An isoleucine on an exposed strand stood out at this site, touched by two aromatic rings of the starting nanobody and hydrogen-bonded to its CDR3 backbone. It belonged to the target, an AsnC-family transcriptional regulator from Thermoprotei.

Target sequence: MAKSAAIVLIQTEIGAESKVLDELYKIPEVKEAYVVYGTYDVVVKIEAEALEKIREIVTNHVRRLPDIRTTVTMIVVEERMKSSPSH

Starting nanobody: EVQLVESGGGVVQPGGSLRLSCAASGFTFSGYFMYWYRQAAGIERELIASITPRSKTDYVDSVKGRFTISRDNSENTMYLQMNSLRAEDTGLYYCAAFLAVFTDNDPRGGRMYWGQGTLVTVSS

Predicted complex (target, then binder):
């Protein structure tokens, strides 16, 4: 079974984007995160061994951070990597 | 409300086959990831197969080539065809559902929904 992944789109309070980014990187399952311009302010990728773990991370760690207004979680269906580790 | 009901479990000899069904009601089945889990005595419930809303499948190595997950969104039903059954396949089989895209306002989002389980016994 491949690891589960999610893309989470986050709206923060105005001016809190960098603080939220710093806090997100304290979460071990966060693999990459970006402050972006547009409807959402931060985009984060989470990887975990199971979907249940992704739910726990979003609910108990991401959504509990201060200055988060809304989140949208999208479960990854397929991922392709530009570089191929040896197999 | 979300309901999942498994059926099709039973007693079968090693090498035999069973087909499990999971009937879903109370939600829009087509937007959900669907899963089969199994639980043997003394072991934590393990994920064995998954199927996306668009019918892309994945399996744990121990069942690859023997089990086939499928779904019929028009009938709100997921299936597990189990072939070449082994004694170690004995356990309670649960279907589960997880909404593929959700906001923090969606009460169904971030929740795993479970059926009650159907028992599969593989014995000689």
């Amino acid at each position: 079974m491949a690891k589960s992944a999610a893309i989470v789109l986050i709206q923060t309070e105005i001016g809190a984007e960098s603080k939220v980014l710093d806090e997100l990187y304290k979460i071990p399952e966060v693999k990459e995160a970006y402050v972006v311009y547009g409807t959402y302010d931060v985009v984060v990728k989470i990887e975990a061994e199971a979907l249940e773990k992704i739910r726990e991370i979003v609910t108990n760690h991401v959504r509990r951070l201060p200055d988060i207004r809304t989140t949208v979680t999208m479960i990854v269906v397929e991922e392709r990597m530009k570089s191929s580790p040896s197999h | 409300e979300v309901q999942l009901v498994e059926s099709g479990g039973g007693v079968v000899q090693p090498g035999g086959s069973l087909r499990l069904s999971c009937a879903a009601s109370g939600f829009t089945f087509s937007g959900y990831f669907m899963y089969w889990y199994r639980q043997a005595a003394g072991i934590e419930r393990e994920l064995i197969a998954s199927i996306t809303p668009r019918s892309k499948t994945d399996y744990v190595d121990s069942v690859k080539g023997r089990f086939t997950i499928s779904r019929d969104n028009s009938e709100n039903t997921m299936y597990l065809q189990m072939n070449s059954l082994r004694a170690e396949d004995t356990g309670l089989y649960y279907c589960a559902a997880f909404l593929a895209v959700f906001t923090d306002n969606d009460p169904r989002g971030g929740r795993m929904y479970w059926g009650q389980g159907t028992l599969v016994t593989v014995s000689s």

Every structure and outcome here was computed, and nothing was measured at the bench. Numbering ran sequentially along each chain, not by an antibody scheme. All swaps were in the binder, and each mutant was compared with its parent, the best design so far.

## Position 101

Glycine in place of Val101 removed a side chain that rested on target Met74. The ranking held about level, and the parent stayed. Glycine only grazed target Thr73 and Met74, suggesting that the valine's packing contributed little.

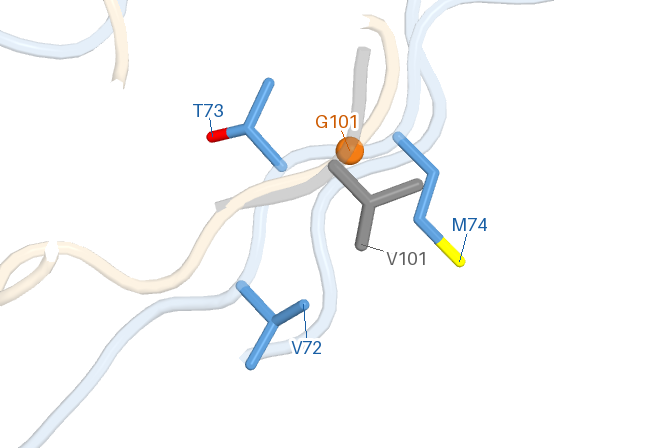
Glycine in place of Val101, with the old side chain gray, the new residue orange, and target Val72, Thr73 and Met74 blue. These views use one predicted model apiece and draw its polar contacts as dashes; some don't hold up in repeat predictions, and the text doesn't count them.

## Positions 102 and 104

Serine went in place of Phe102, and histidine in place of Asp104. The phenylalanine had met target Thr73 through packing and a backbone hydrogen bond, while the aspartate bonded to target Arg63 and Thr71. This mutant ranked worse. No reliable pose emerged, and neither swap could be singled out.

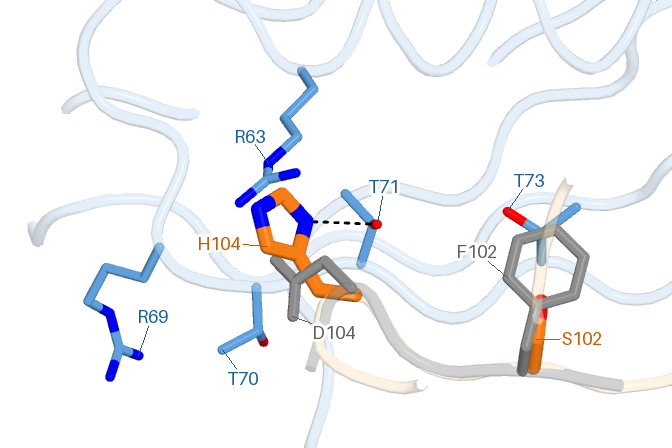
Serine and histidine at 102 and 104, near target Arg63, Thr71 and Thr73.

## Position 33

Tryptophan in place of Phe33 enlarged a CDR1 ring lying against target Ile75 and Val77. Predicted affinity was lower. The complex was too uncertain to interpret, though the larger ring may have fitted poorly.

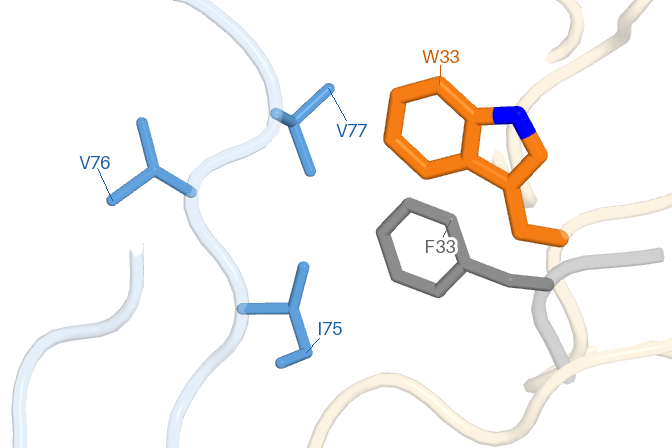
Tryptophan in place of Phe33, beside target Ile75, Val76 and Val77.

## Positions 35 and 102

Asparagine stood in place of both Tyr35, which touched target Leu51 from CDR1, and Phe102, which lay on target Thr73. The modelled interface deteriorated. Its geometry was unresolved, but losing two rings plausibly cost hydrophobic packing.

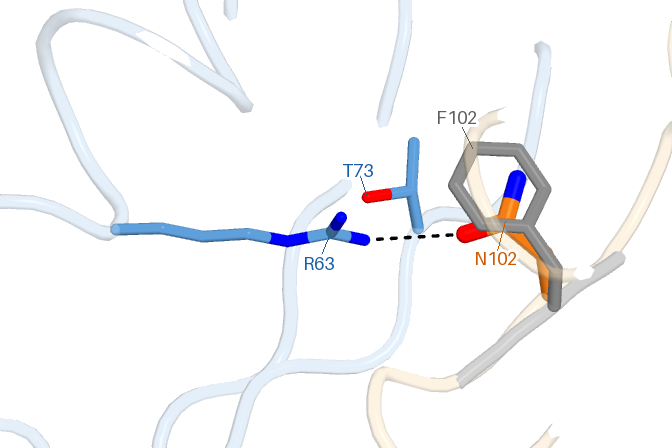
Asparagine in place of Phe102, with target Arg63 and Thr73.

## Positions 35 and 98

Arginine in place of Tyr35 accompanied valine in place of CDR3's Phe98. Both rings had contacted target Leu51, and Phe98 also reached target Ile75. The pair was predicted to diminish binding. Without a dependable pose, poorer coverage of this nonpolar patch remained a guess.

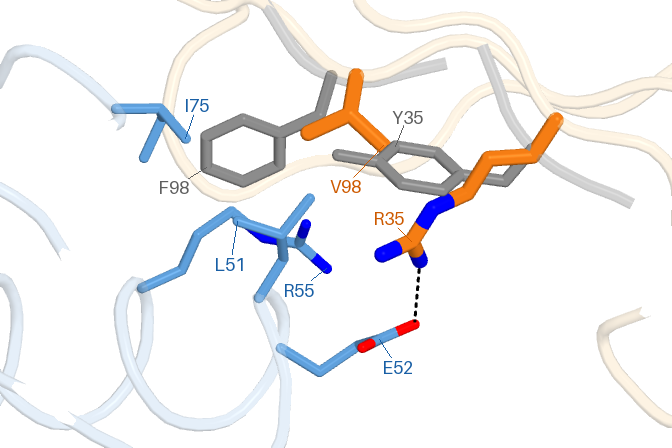
Arginine at 35 and valine at 98, near target Leu51 and Ile75.

## Positions 101 and 102

This mutant carried leucine in place of Val101 and methionine in place of Phe102, the neighbours of target Met74 and Thr73 respectively. It ranked worse and could not be placed with confidence. Hydrophobic character alone was apparently insufficient along this stretch.

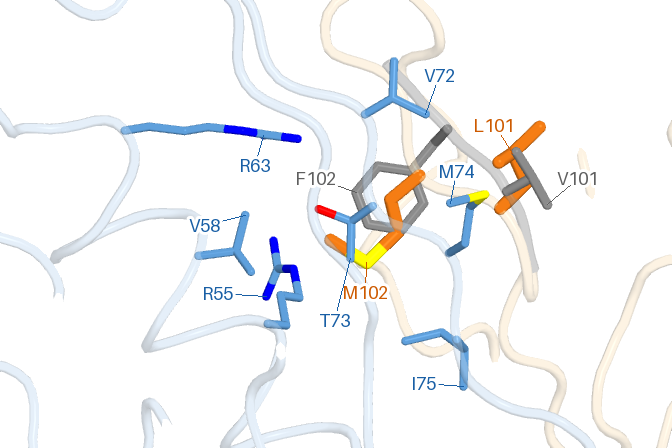
Leucine at 101 and methionine at 102, with target Thr73, Met74 and Ile75.

## Position 58

Leucine went in place of Asp58, a CDR2 residue that touched target Met1 and hydrogen-bonded to the backbone of target Ala2. Predicted affinity was essentially unchanged, and the parent stayed. Leucine merely brushed target Val77, while binder Arg111 settled against the like-charged target Arg55. The aspartate's contacts seemed dispensable.

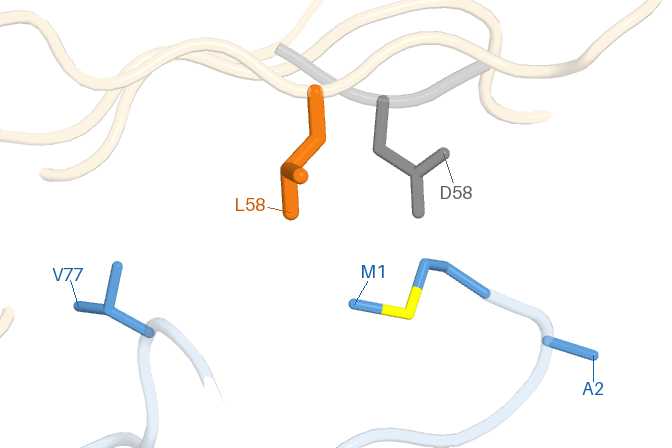
Leucine in place of Asp58, with target Met1, Ala2 and Val77.

## Positions 56 and 102

Asparagine in place of Lys56, which skimmed target Val77 and Glu78 from CDR2, joined serine in place of Phe102, the partner of target Thr73. The mutant ranked worse, with no trustworthy pose. Every mutant lacking a ring at 102 had now fallen behind, though each carried a second swap.

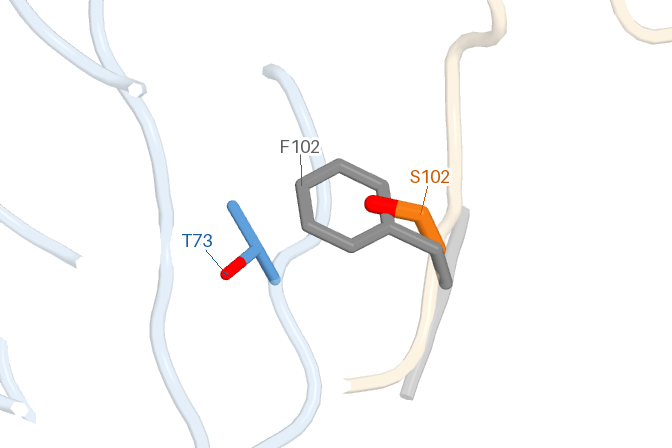
Serine in place of Phe102, beside target Thr73.

## Position 102

Tryptophan in place of Phe102 changed only the ring over target Thr73. The modelled interface improved greatly, and this mutant became the parent. Trp102 kept the packing and backbone bond at Thr73 and also reached target Ile54 and Ile75, while binder Met112 met target Glu52. The broader indole probably bridged nonpolar surfaces on the target's helix and strand.

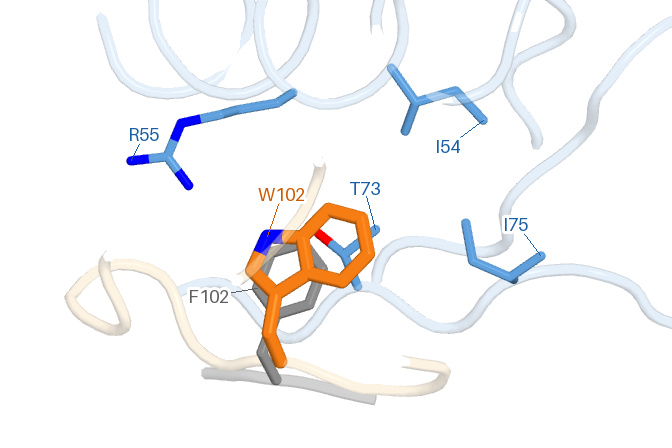
Tryptophan in place of Phe102, among target Ile54, Arg55, Thr73 and Ile75.

## Position 33 again

The new parent received tryptophan in place of Phe33, which contacted target Ile75 and Val77. The swap was predicted to diminish binding. Trp33 held Val77 but lost Ile75, which binder Ala100 now packed against. Phenylalanine seemed better shaped to cover both.

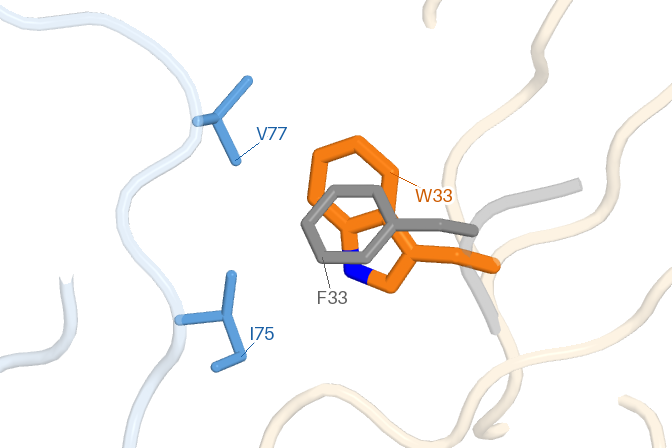
Tryptophan in place of Phe33, with target Ile75 and Val77.

## Positions 102 and 107

Phenylalanine went in place of Trp102, which spanned target Ile54, Thr73 and Ile75, and aspartate in place of Pro107, which grazed target Arg55. Predicted affinity was much lower. Position 102 lost both isoleucines, and Asp107 formed no salt bridge with Arg55. The smaller ring was the likelier cause, since it reversed the earlier single swap.

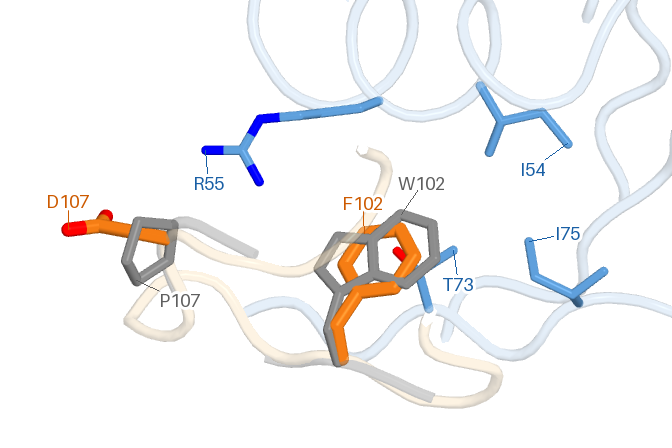
Phenylalanine at 102 and aspartate at 107, near target Ile54, Arg55, Thr73 and Ile75.

## Positions 52 and 54

In CDR2, serine went in place of Thr52, which scarcely reached target Val77, and leucine in place of Arg54, which had no lasting contact. Together they were predicted to boost binding, and both were carried forward.

Both new residues rested on Val77, and binder Leu47 regained target Met1, although Trp102 lost target Ile54 and Met112 lost target Glu52. Enclosing the nonpolar valine probably helped, but the credit could not be divided.

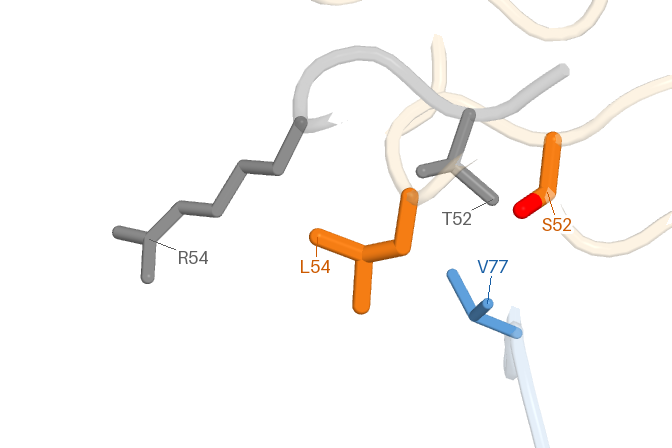
Serine at 52 and leucine at 54, beside target Val77.

## Position 110

Arginine was put in place of CDR3's Gly110, whose backbone hydrogen-bonded to target Arg55. The modelled interface deteriorated sharply. That bond survived, so the contacts offered no explanation. Charge repulsion or the loss of glycine's flexibility may have been responsible.

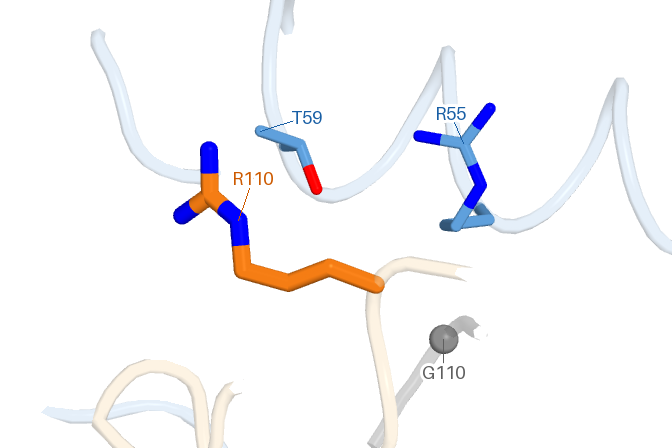
Arginine in place of Gly110, near target Arg55 and Thr59.

## Positions 35 and 58

Arginine in place of Tyr35 and asparagine in place of Asp58 altered the partners of target Leu51 and Met1. The mutant ranked about even and was not kept. Both contacts persisted, arginine perhaps using its aliphatic stem. This tolerance cast suspicion on Val98 in the earlier Arg35 mutant, although the parents differed.

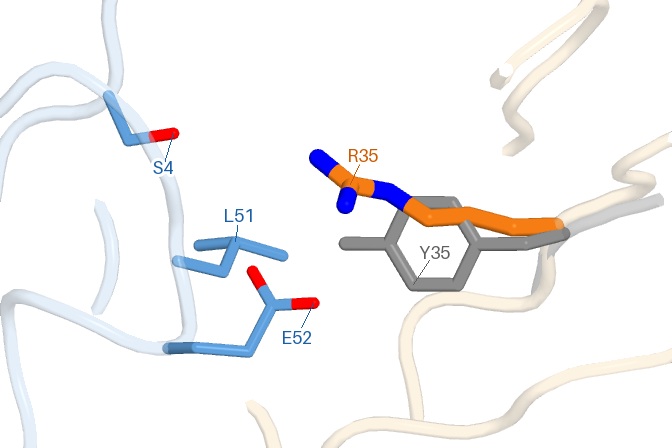
Arginine in place of Tyr35, with target Ser4, Leu51 and Glu52.

## Positions 52 and 102

Threonine returned in place of Ser52, which touched target Val77, and phenylalanine in place of Trp102, which covered target Thr73 and Ile75. This combination ranked far worse. Threonine held Val77, whereas phenylalanine fell short of Ile75, again pointing to the missing indole.

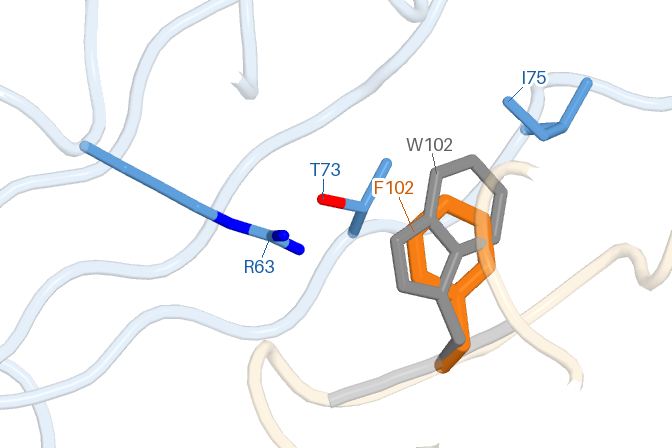
Phenylalanine in place of Trp102, with target Arg63, Thr73 and Ile75.

## Positions 35 and 99

Isoleucine went in place of Tyr35, which leaned on target Leu51, and proline in place of Leu99, which brushed target Ile75. Predicted affinity was higher, making this the parent.

Neither new residue made much contact. However, Trp102 recovered target Ile54, and binder Met112 lay against target Leu51 and Glu52. The benefit may have been indirect, with proline stiffening CDR3 or isoleucine leaving room for Met112.

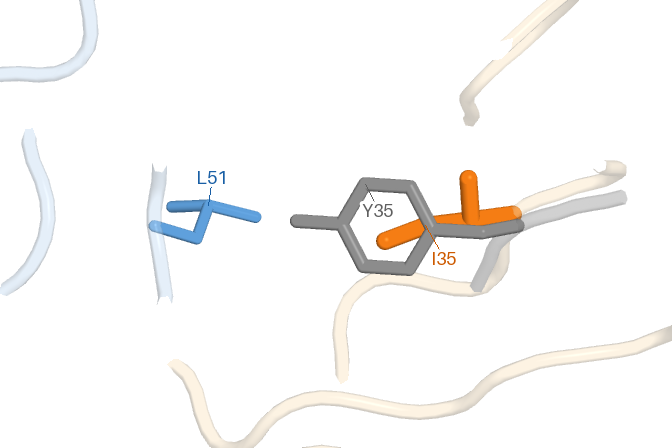
Isoleucine in place of Tyr35, beside target Leu51.

## Positions 56 and 99

Asparagine in place of Lys56, now against target Glu78, came with histidine in place of Pro99, which lightly touched target Ile75. The swaps were predicted to diminish binding greatly. Asn56 met target Val77 and hydrogen-bonded to Glu78, His99 stayed marginal, and binder Val60 lost target Met1. These contacts hardly explained the drop, which might have reflected losing lysine's charge or proline's rigidity.

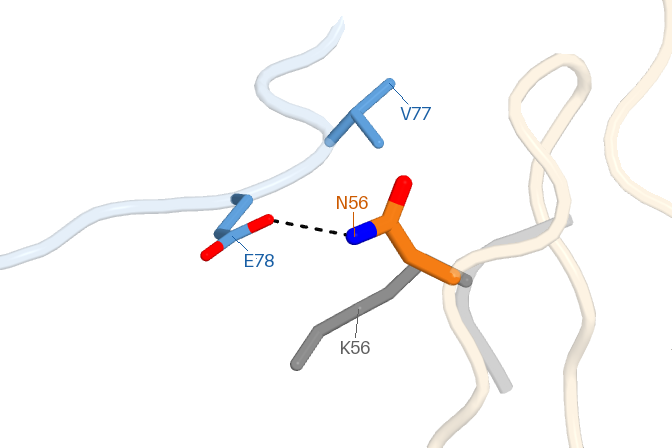
Asparagine in place of Lys56, near target Val77 and Glu78.

## Position 101 again

Proline was placed at 101, in place of the valine lying on target Met74. The mutant ranked far worse. That packing remained, but binder Ala100 lost its backbone hydrogen bond to target Ile75, and new contacts elsewhere did not compensate. Since glycine had been tolerated, proline's constrained backbone probably disturbed the strand pairing.

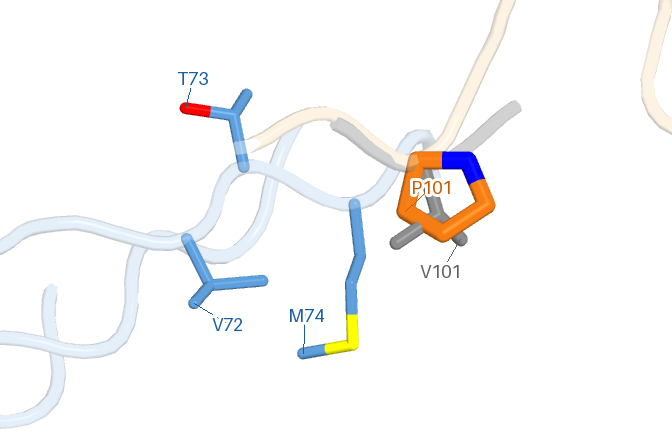
Proline in place of Val101, with target Val72, Thr73 and Met74.

## The resulting design

The best design was the mutant that introduced Ile35 and Pro99, having inherited Ser52, Leu54 and Trp102. It ranked far better than the start, and its interface was predicted with confidence.

Final sequence: EVQLVESGGGVVQPGGSLRLSCAASGFTFSGYFMIWYRQAAGIERELIASISPLSKTDYVDSVKGRFTISRDNSENTMYLQMNSLRAEDTGLYYCAAFPAVWTDNDPRGGRMYWGQGTLVTVSS

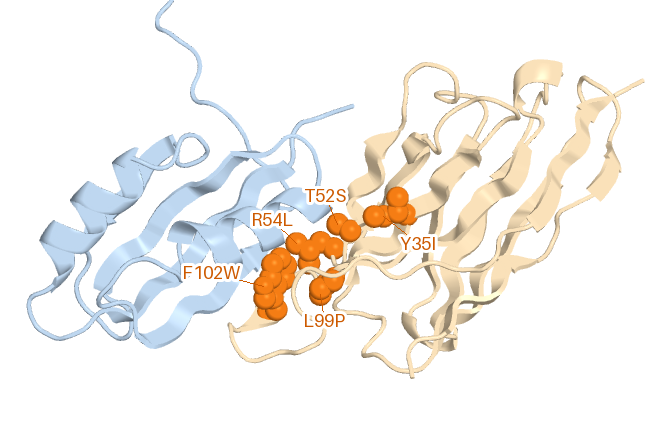
The whole final complex, with the target pale blue, the binder pale orange and side chains differing from the start as orange spheres.

The predictions favored a CDR3 paired with the target's strand, through backbone bonds from binder Ala100, Trp102 and Asp104 to target Ile75, Thr73 and Thr71. Tryptophan at 102 was the clearest side-chain preference, apparently for its reach to target Ile75 and Ile54. Asp104 added a salt bridge to target Arg63, though it was never varied alone.

Around that core, the models favored phenylalanine at 33 and probably 98, serine with leucine at 52 and 54 against target Val77, and isoleucine with proline at 35 and 99. Position 58 was permissive. The swaps to avoid, by these predictions, were smaller side chains at 102, tryptophan at 33, proline at 101, arginine at 110 near target Arg55, and asparagine at 56 combined with histidine at 99.